User: A glutamine on one of the target's helices sits in the middle of this site, within reach of several binder residues. The target is a PD-(D/E)XK nuclease domain-containing protein from Succinivibrio, possibly a single domain of it, and the binder is a nanobody.

Target: MMQLRLQLSSSFDNKTACILELKKTENLEDCYDAAQAATKQIIQKNYAAKFISRRYKKVYGIGIGFAQKSCEIVSLGNLVEDSVNK

Starting nanobody: QVQLQESGGGTVQPGGSLKLSCSAAPEPYVRNWARGWFRQAPGQEREFVAGISSSGGTTYYADSVKGRFTISRDNAMNAVYLQMNSVKAEDTAVYYCAAIPGYRANTREEYYLYWGQGTQVTVSS

This is the structural model for those sequences.
């Protein structure tokens, strides 16, 4: 399985980062599972930690599973989000 | 610090009924994730029992429990349930609730990110 990771951030007064984890699969029907696996890796490997320690207010985690020209996306949302109805 | 907690386990006679509950810590991004129930009997590998989508609109069942168990959720109460009817001795196990990112459940446990500690269900005469 080919894996790619891309981390994007803004250095201007915005404290926003986006963590994308991409996982290639051979079968189109596996793309969603691969996207779920990618989001799990973002959490388990704690890729957001450096942004959180630098007081980023928005750190998005996104898992992408793809095969050929097709993909599925699973979003973790904002990993720094307040836990209650805001 | 997401925490899942199972409750409702206990002893039940064959043919009886039992309802398990699963609550999650109030984390907005996890509250609406898909959920699964897994179980592990002594000496066996943990196996999928049932799963439910984030909205509750899609449910999944292992063949061994179809027609006897019903998974449901109440997102306002932040709860997922497993209604166990017509229980058999083979249903004796520790039952685990688990959460997975996205809107669809998965039958494979390796995709689930957060797990409860488990609740014992014992089916005995």
């Amino acid at each position: 399985m080919m894996q790619l990771r891309l981390q994007l951030s803004s250095s201007f007064d915005n404290k926003t980062a986006c963590i994308l984890e991409l996982k290639k699969t051979e079968n189109l029907e596996d793309c969603y599972d691969a996207a779920q696996a990618a989001t799990k890796q973002i959490i388990q490997k704690n890729y957001a930690a450096k942004f959180i320690s630098r007081r980023y207010k928005k750190v998005y985690g996104i898992g992408i599973g793809f095969a050929q020209k097709s993909c599925e996306i699973v979003s973790l949302g904002n990993l720094v989000e307040d836990s209650v109805n805001k | 610090q997401v925490q899942l907690q199972e409750s409702g386990g206990g002893t039940v006679q064959p043919g009886g009924s039992l309802k398990l509950s699963c609550s999650a810590a109030p984390e907005p991004y996890v509250r609406n994730w898909a959920r699964g129930w897994f179980r592990q009997a002594p000496g066996q590998e943990r196996e999928f029992v049932a799963g439910i989508s984030s909205s509750g609109g899609t449910t999944y069942y292992a063949d061994s429990v179809k027609g006897r168990f019903t998974i449901s959720r109440d997102n306002a109460m932040n709860a997922v349930y497993l209604q166990m009817n017509s229980v058999k001795a083979e249903d004796t196990a520790v039952y685990y609730c688990a959460a997975i990112p996205g809107y669809r459940a998965n039958t494979r446990e390796e995709y689930y990110l957060y797990w409860g500690q488990g609740t014992q269900v014992t089916v005995s005469s």

How do the two meet?

Reply: Mostly through the nanobody's CDR3 loop, which lies along the target helix carrying that glutamine, Gln36. Numbering is sequential along each chain and follows no antibody scheme. All structures and effects on binding here are inferred by computation, not observed.

User: What happens with leucine in place of the binder's Arg104 and glutamine in place of its Glu110?

Reply: Arg104 rests against target Tyr32 and makes backbone hydrogen bonds to Tyr32 and Gln36, while Glu110 makes one to target Lys40. Predicted affinity falls sharply, and no reliable pose emerges. Either replacement could be responsible.

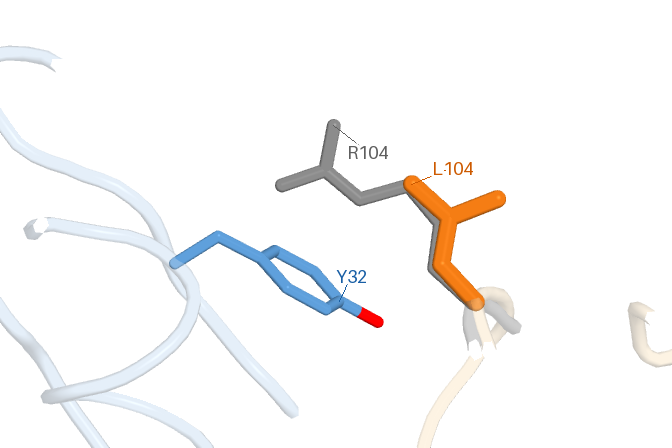
Leucine in place of Arg104, overlaid on the earlier pose near Tyr32, with the old side chain gray, the new one orange and target residues blue. In every panel, a dashed line is a polar contact in that particular model; the description keeps to bonds found in a majority of the models.

User: And arginine in place of Pro28, with glutamate in place of Asn106?

Reply: Pro28, in CDR1, only grazes target Asp82, whereas Asn106, in CDR3, hydrogen-bonds to target Asp33 and Gln36. This design comes out far behind in the prediction, with no dependable placement. Disturbing those bonds is a plausible cause, but the pair cannot settle that.

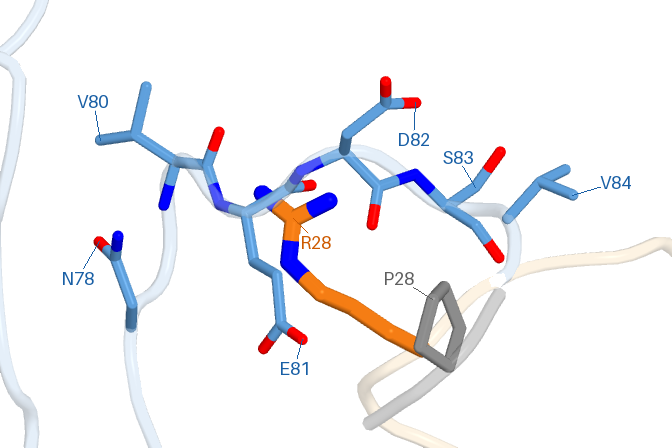
Arginine in place of Pro28, overlaid on the earlier pose near target residues Glu81 to Val84.

User: What about alanine in place of Pro101?

Reply: The proline packs against Thr39 on the target's helix and Leu76 on a strand, with a backbone hydrogen bond to Gln36. The modelled interface improves, and this becomes the running best. Alanine keeps the bond but loses the packing, so a smaller residue may let the loop settle more comfortably.

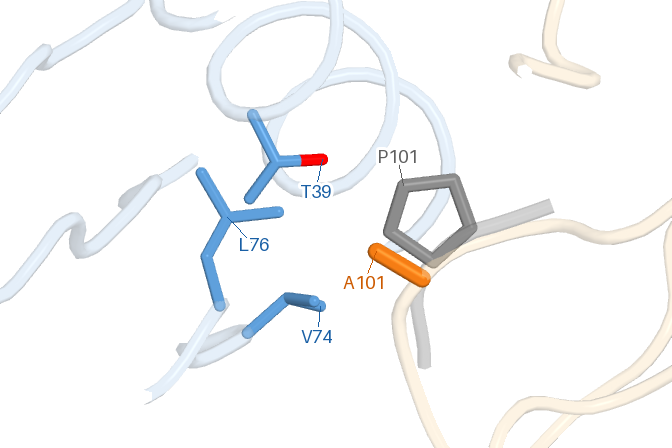
Alanine in place of Pro101, beside target Thr39, Val74 and Leu76.

User: With Ala101 carried forward, what does alanine in place of Leu113 do?

Reply: Leu113 lies against target Lys40 and Ile43. Predicted affinity drops steeply, and the binder has no convincing pose. A methyl group is probably too small to cover the isoleucine and the lysine's hydrocarbon stem.

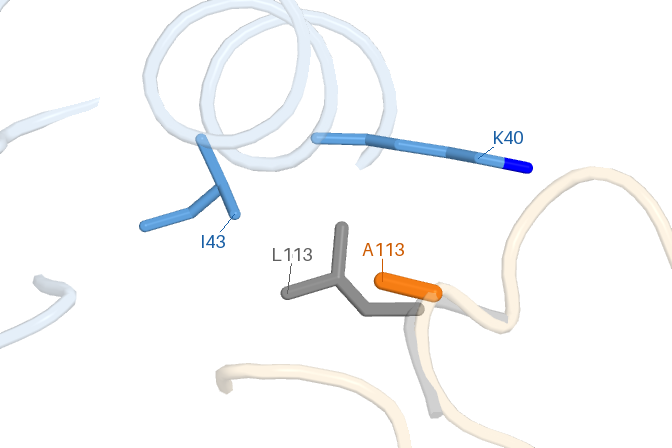
Alanine in place of Leu113, overlaid on the earlier pose by target Lys40 and Ile43.

User: How about glutamate in place of Asn106, this time alone?

Reply: The asparagine bonds to target Asp33 and Gln36. Without it the modelled interface deteriorates badly, leaving the pose uncertain. Glutamate is longer and cannot donate a side-chain hydrogen bond, so it probably misses that arrangement, and its charge may also repel Asp33.

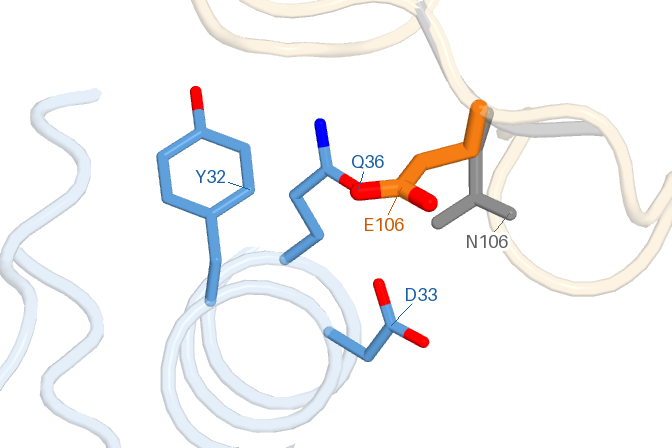
Glutamate in place of Asn106, overlaid on the earlier pose near target Tyr32, Asp33 and Gln36.

User: What of glutamine in place of Tyr111?

Reply: The tyrosine sits against target Asp33 and Ala37. The design lands far behind in the prediction and cannot be placed reliably. A flexible polar chain likely cannot reproduce the ring's fit against the helix.

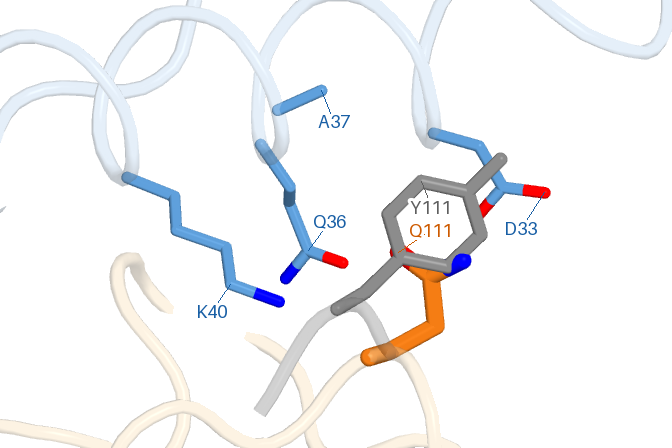
Glutamine in place of Tyr111, with target Asp33, Gln36, Ala37 and Lys40.

User: And tryptophan in place of Tyr111, together with isoleucine in place of Arg104?

Reply: Tyr111 covers target Asp33 and Ala37, and Arg104 engages target Tyr32 and Gln36. Predicted affinity falls a long way, with no trustworthy pose. The larger ring may crowd the helix, or isoleucine may suit Tyr32 poorly; the two effects cannot be separated.

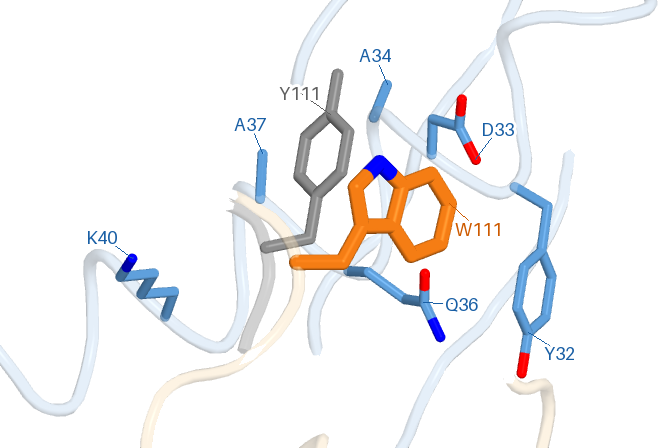
Tryptophan in place of Tyr111, overlaid on the earlier pose near target Asp33, Gln36 and Ala37.

User: What does leucine in place of Asn106 give?

Reply: It removes the amide that bonds to target Asp33 and Gln36. The modelled interface deteriorates greatly, and no pose is secure. Leucine is close to asparagine in size but has no polar tip, which suggests that filling the space is not enough.

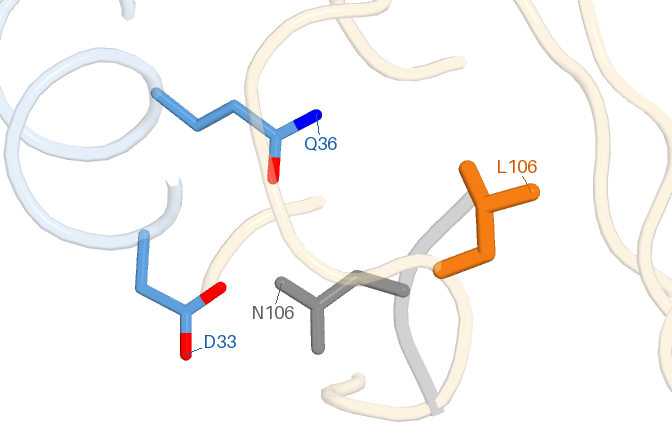
Leucine in place of Asn106, overlaid on the earlier pose beside target Asp33 and Gln36.

User: And glutamine in place of Asn106?

Reply: The amide that meets target Asp33 and Gln36 now sits one carbon farther out. This comes out far behind the running best in the prediction, also without a reliable pose. Taken together, the three substitutes suggest that both asparagine's chemistry and its reach matter.

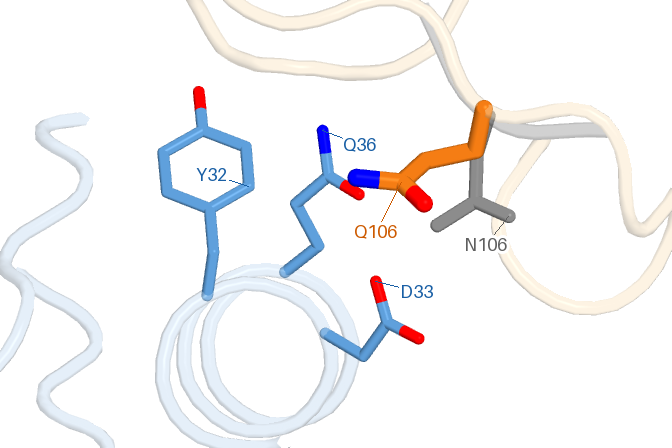
Glutamine in place of Asn106, overlaid on the earlier pose near target Tyr32, Asp33 and Gln36.

User: How does arginine in place of Tyr103 fare?

Reply: Tyr103 makes a backbone hydrogen bond to target Tyr32. Predicted affinity is about level, so the tyrosine stays. Arginine makes the same bond, which probably depends little on the side chain.

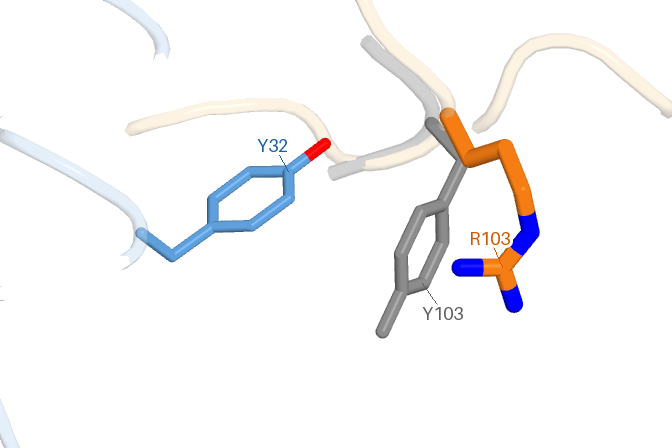
Arginine in place of Tyr103, next to target Tyr32.

User: What about leucine in place of Ala101?

Reply: Ala101 contributes a backbone hydrogen bond to target Gln36. The modelled interface deteriorates severely, and the binder's position becomes uncertain. With alanine ahead of proline and leucine far behind, space near target Thr39 and Leu76 appears tight.

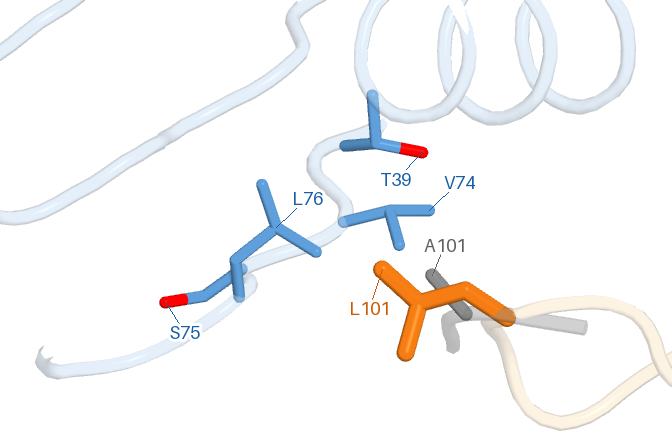
Leucine in place of Ala101, with target Thr39, Val74, Ser75 and Leu76.

User: And serine in place of Pro28?

Reply: In the running best, the proline just brushes target Glu81 and Ser83. The prediction is essentially unchanged, and serine is not kept. It grazes target Asp82, against which the binder's Tyr29 now packs, but these peripheral contacts seem to add little.

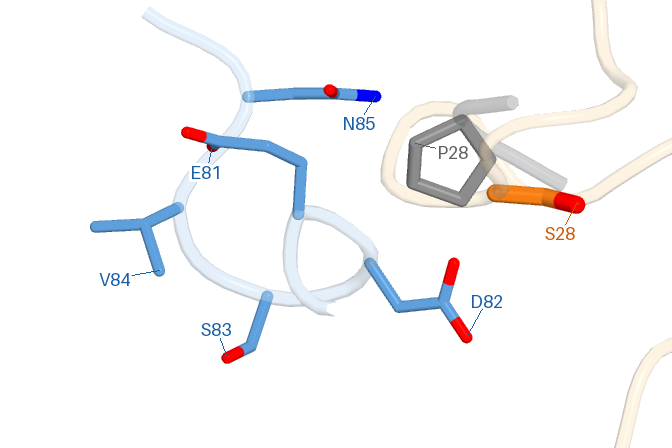
Serine in place of Pro28, near target residues Glu81 to Asn85.

User: What happens with isoleucine in place of Glu110?

Reply: Glu110 has a backbone hydrogen bond to target Lys40. Predicted affinity falls. The binder adopts a different pose, in which isoleucine has no lasting target contact. Glutamate may help shape the loop or complement the lysine's charge, though a backbone bond alone does not explain the result.

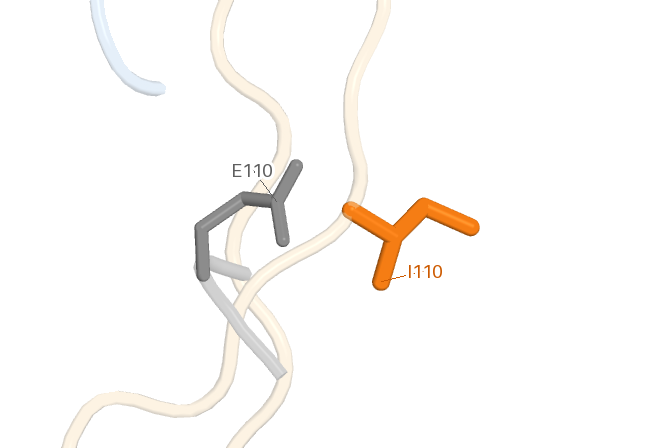
Isoleucine in place of Glu110, with the old binder overlaid on the new pose and no target residue near enough to draw.

User: What about leucine in place of Pro28, plus valine in place of Ile100?

Reply: Pro28 skims target Glu81 and Ser83, and Ile100 packs against target Gln36. The pair comes out ahead in the prediction, and both join the running best. Valine keeps the Gln36 contact, leucine has no steady partner, and the binder's Tyr29 gains packing against target Asp82. That also happens with serine at 28, without benefit, so the contacts do not explain the gain, and neither replacement can take the credit alone.

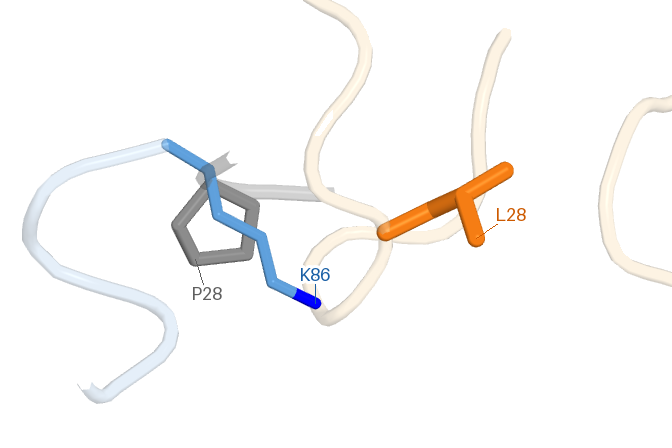
Leucine in place of Pro28, near target Lys86, with the old binder overlaid on the new pose.

User: And valine in place of Leu113?

Reply: The leucine now touches target Lys40, Ile43 and Gln44. Predicted affinity rises, so valine is carried forward. It gives up Gln44 but still packs against Lys40 and Ile43. Valine may fit more neatly while supplying the hydrophobic bulk that alanine lacks.

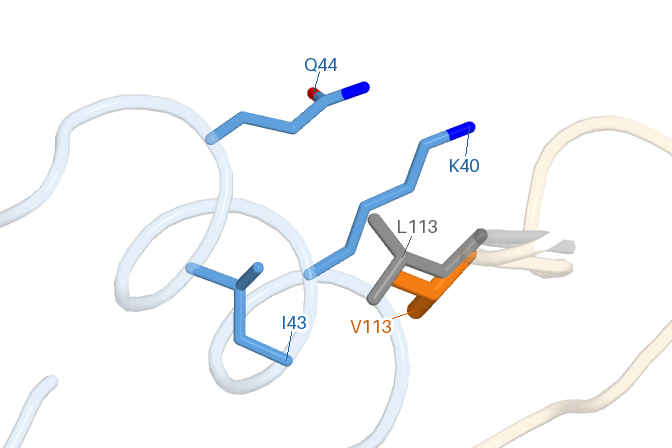
Valine in place of Leu113, beside target Lys40, Ile43 and Gln44.

User: How about arginine in place of Tyr29?

Reply: In the running best, this CDR1 tyrosine only lightly touches target Ser83 and Val84. The modelled interface holds about steady, and tyrosine is retained. Arginine brushes target Ile43 and Leu79 instead, apparently trading one marginal contact for another.

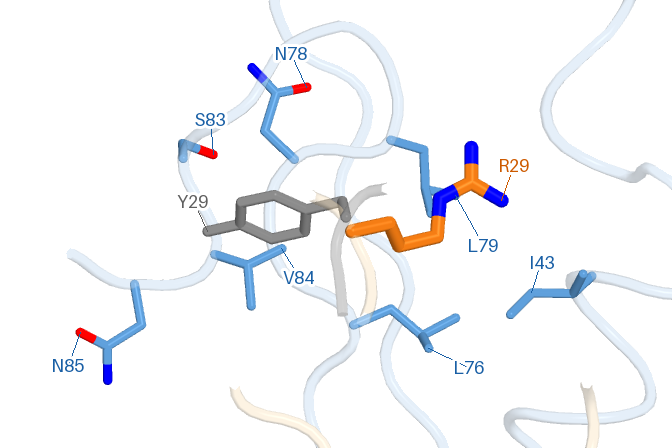
Arginine in place of Tyr29, among target residues including Ile43, Leu79, Ser83 and Val84.

User: Which design is best overall?

Reply: The one with Leu28, Val100, Ala101 and Val113. It comes out far ahead of the start in the prediction, with a confidently modelled interface.

Final nanobody: QVQLQESGGGTVQPGGSLKLSCSAAPELYVRNWARGWFRQAPGQEREFVAGISSSGGTTYYADSVKGRFTISRDNAMNAVYLQMNSVKAEDTAVYYCAAVAGYRANTREEYYVYWGQGTQVTVSS

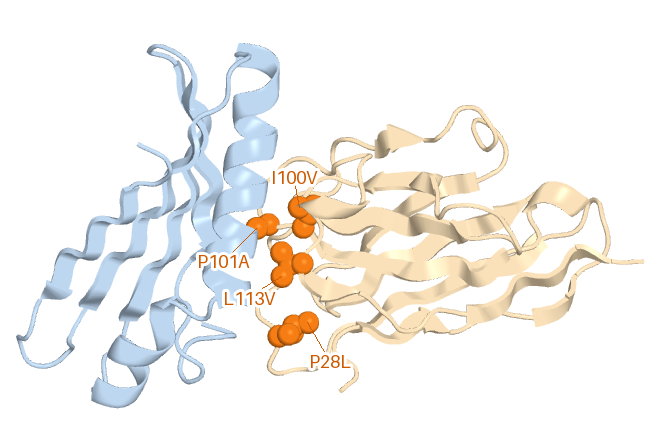
The whole final complex, with the target pale blue, the binder pale orange and side chains that differ from the start as orange spheres.

User: So what does this target want from a binder?

Reply: The predictions favor a CDR3 fitted closely to the target's helix from Tyr32 to Ile43. Binder positions 101, 103, 104, 110 and 112 make backbone hydrogen bonds to target Tyr32, Gln36 or Lys40. Among binder side chains, the predictions favor asparagine at 106 for bonding to Asp33 and Gln36, tyrosine at 111 over Ala37, alanine at 101, and a compact branched residue such as valine at 113 against Lys40 and Ile43.

In the final model, the binder's Val100 also packs against target Gln36, its Trp33 covers Ile43 and Leu76, and its Arg108 forms a salt bridge with Asp33, though none is tested alone. Binder positions 28, 29 and 103 look more tolerant.

The predictions argue against bulk at 101, trimming 113 to alanine, glutamine at 111, isoleucine at 110 and every substitute tried at 106. Keeping Arg104 is prudent, although it is only ever replaced alongside another residue.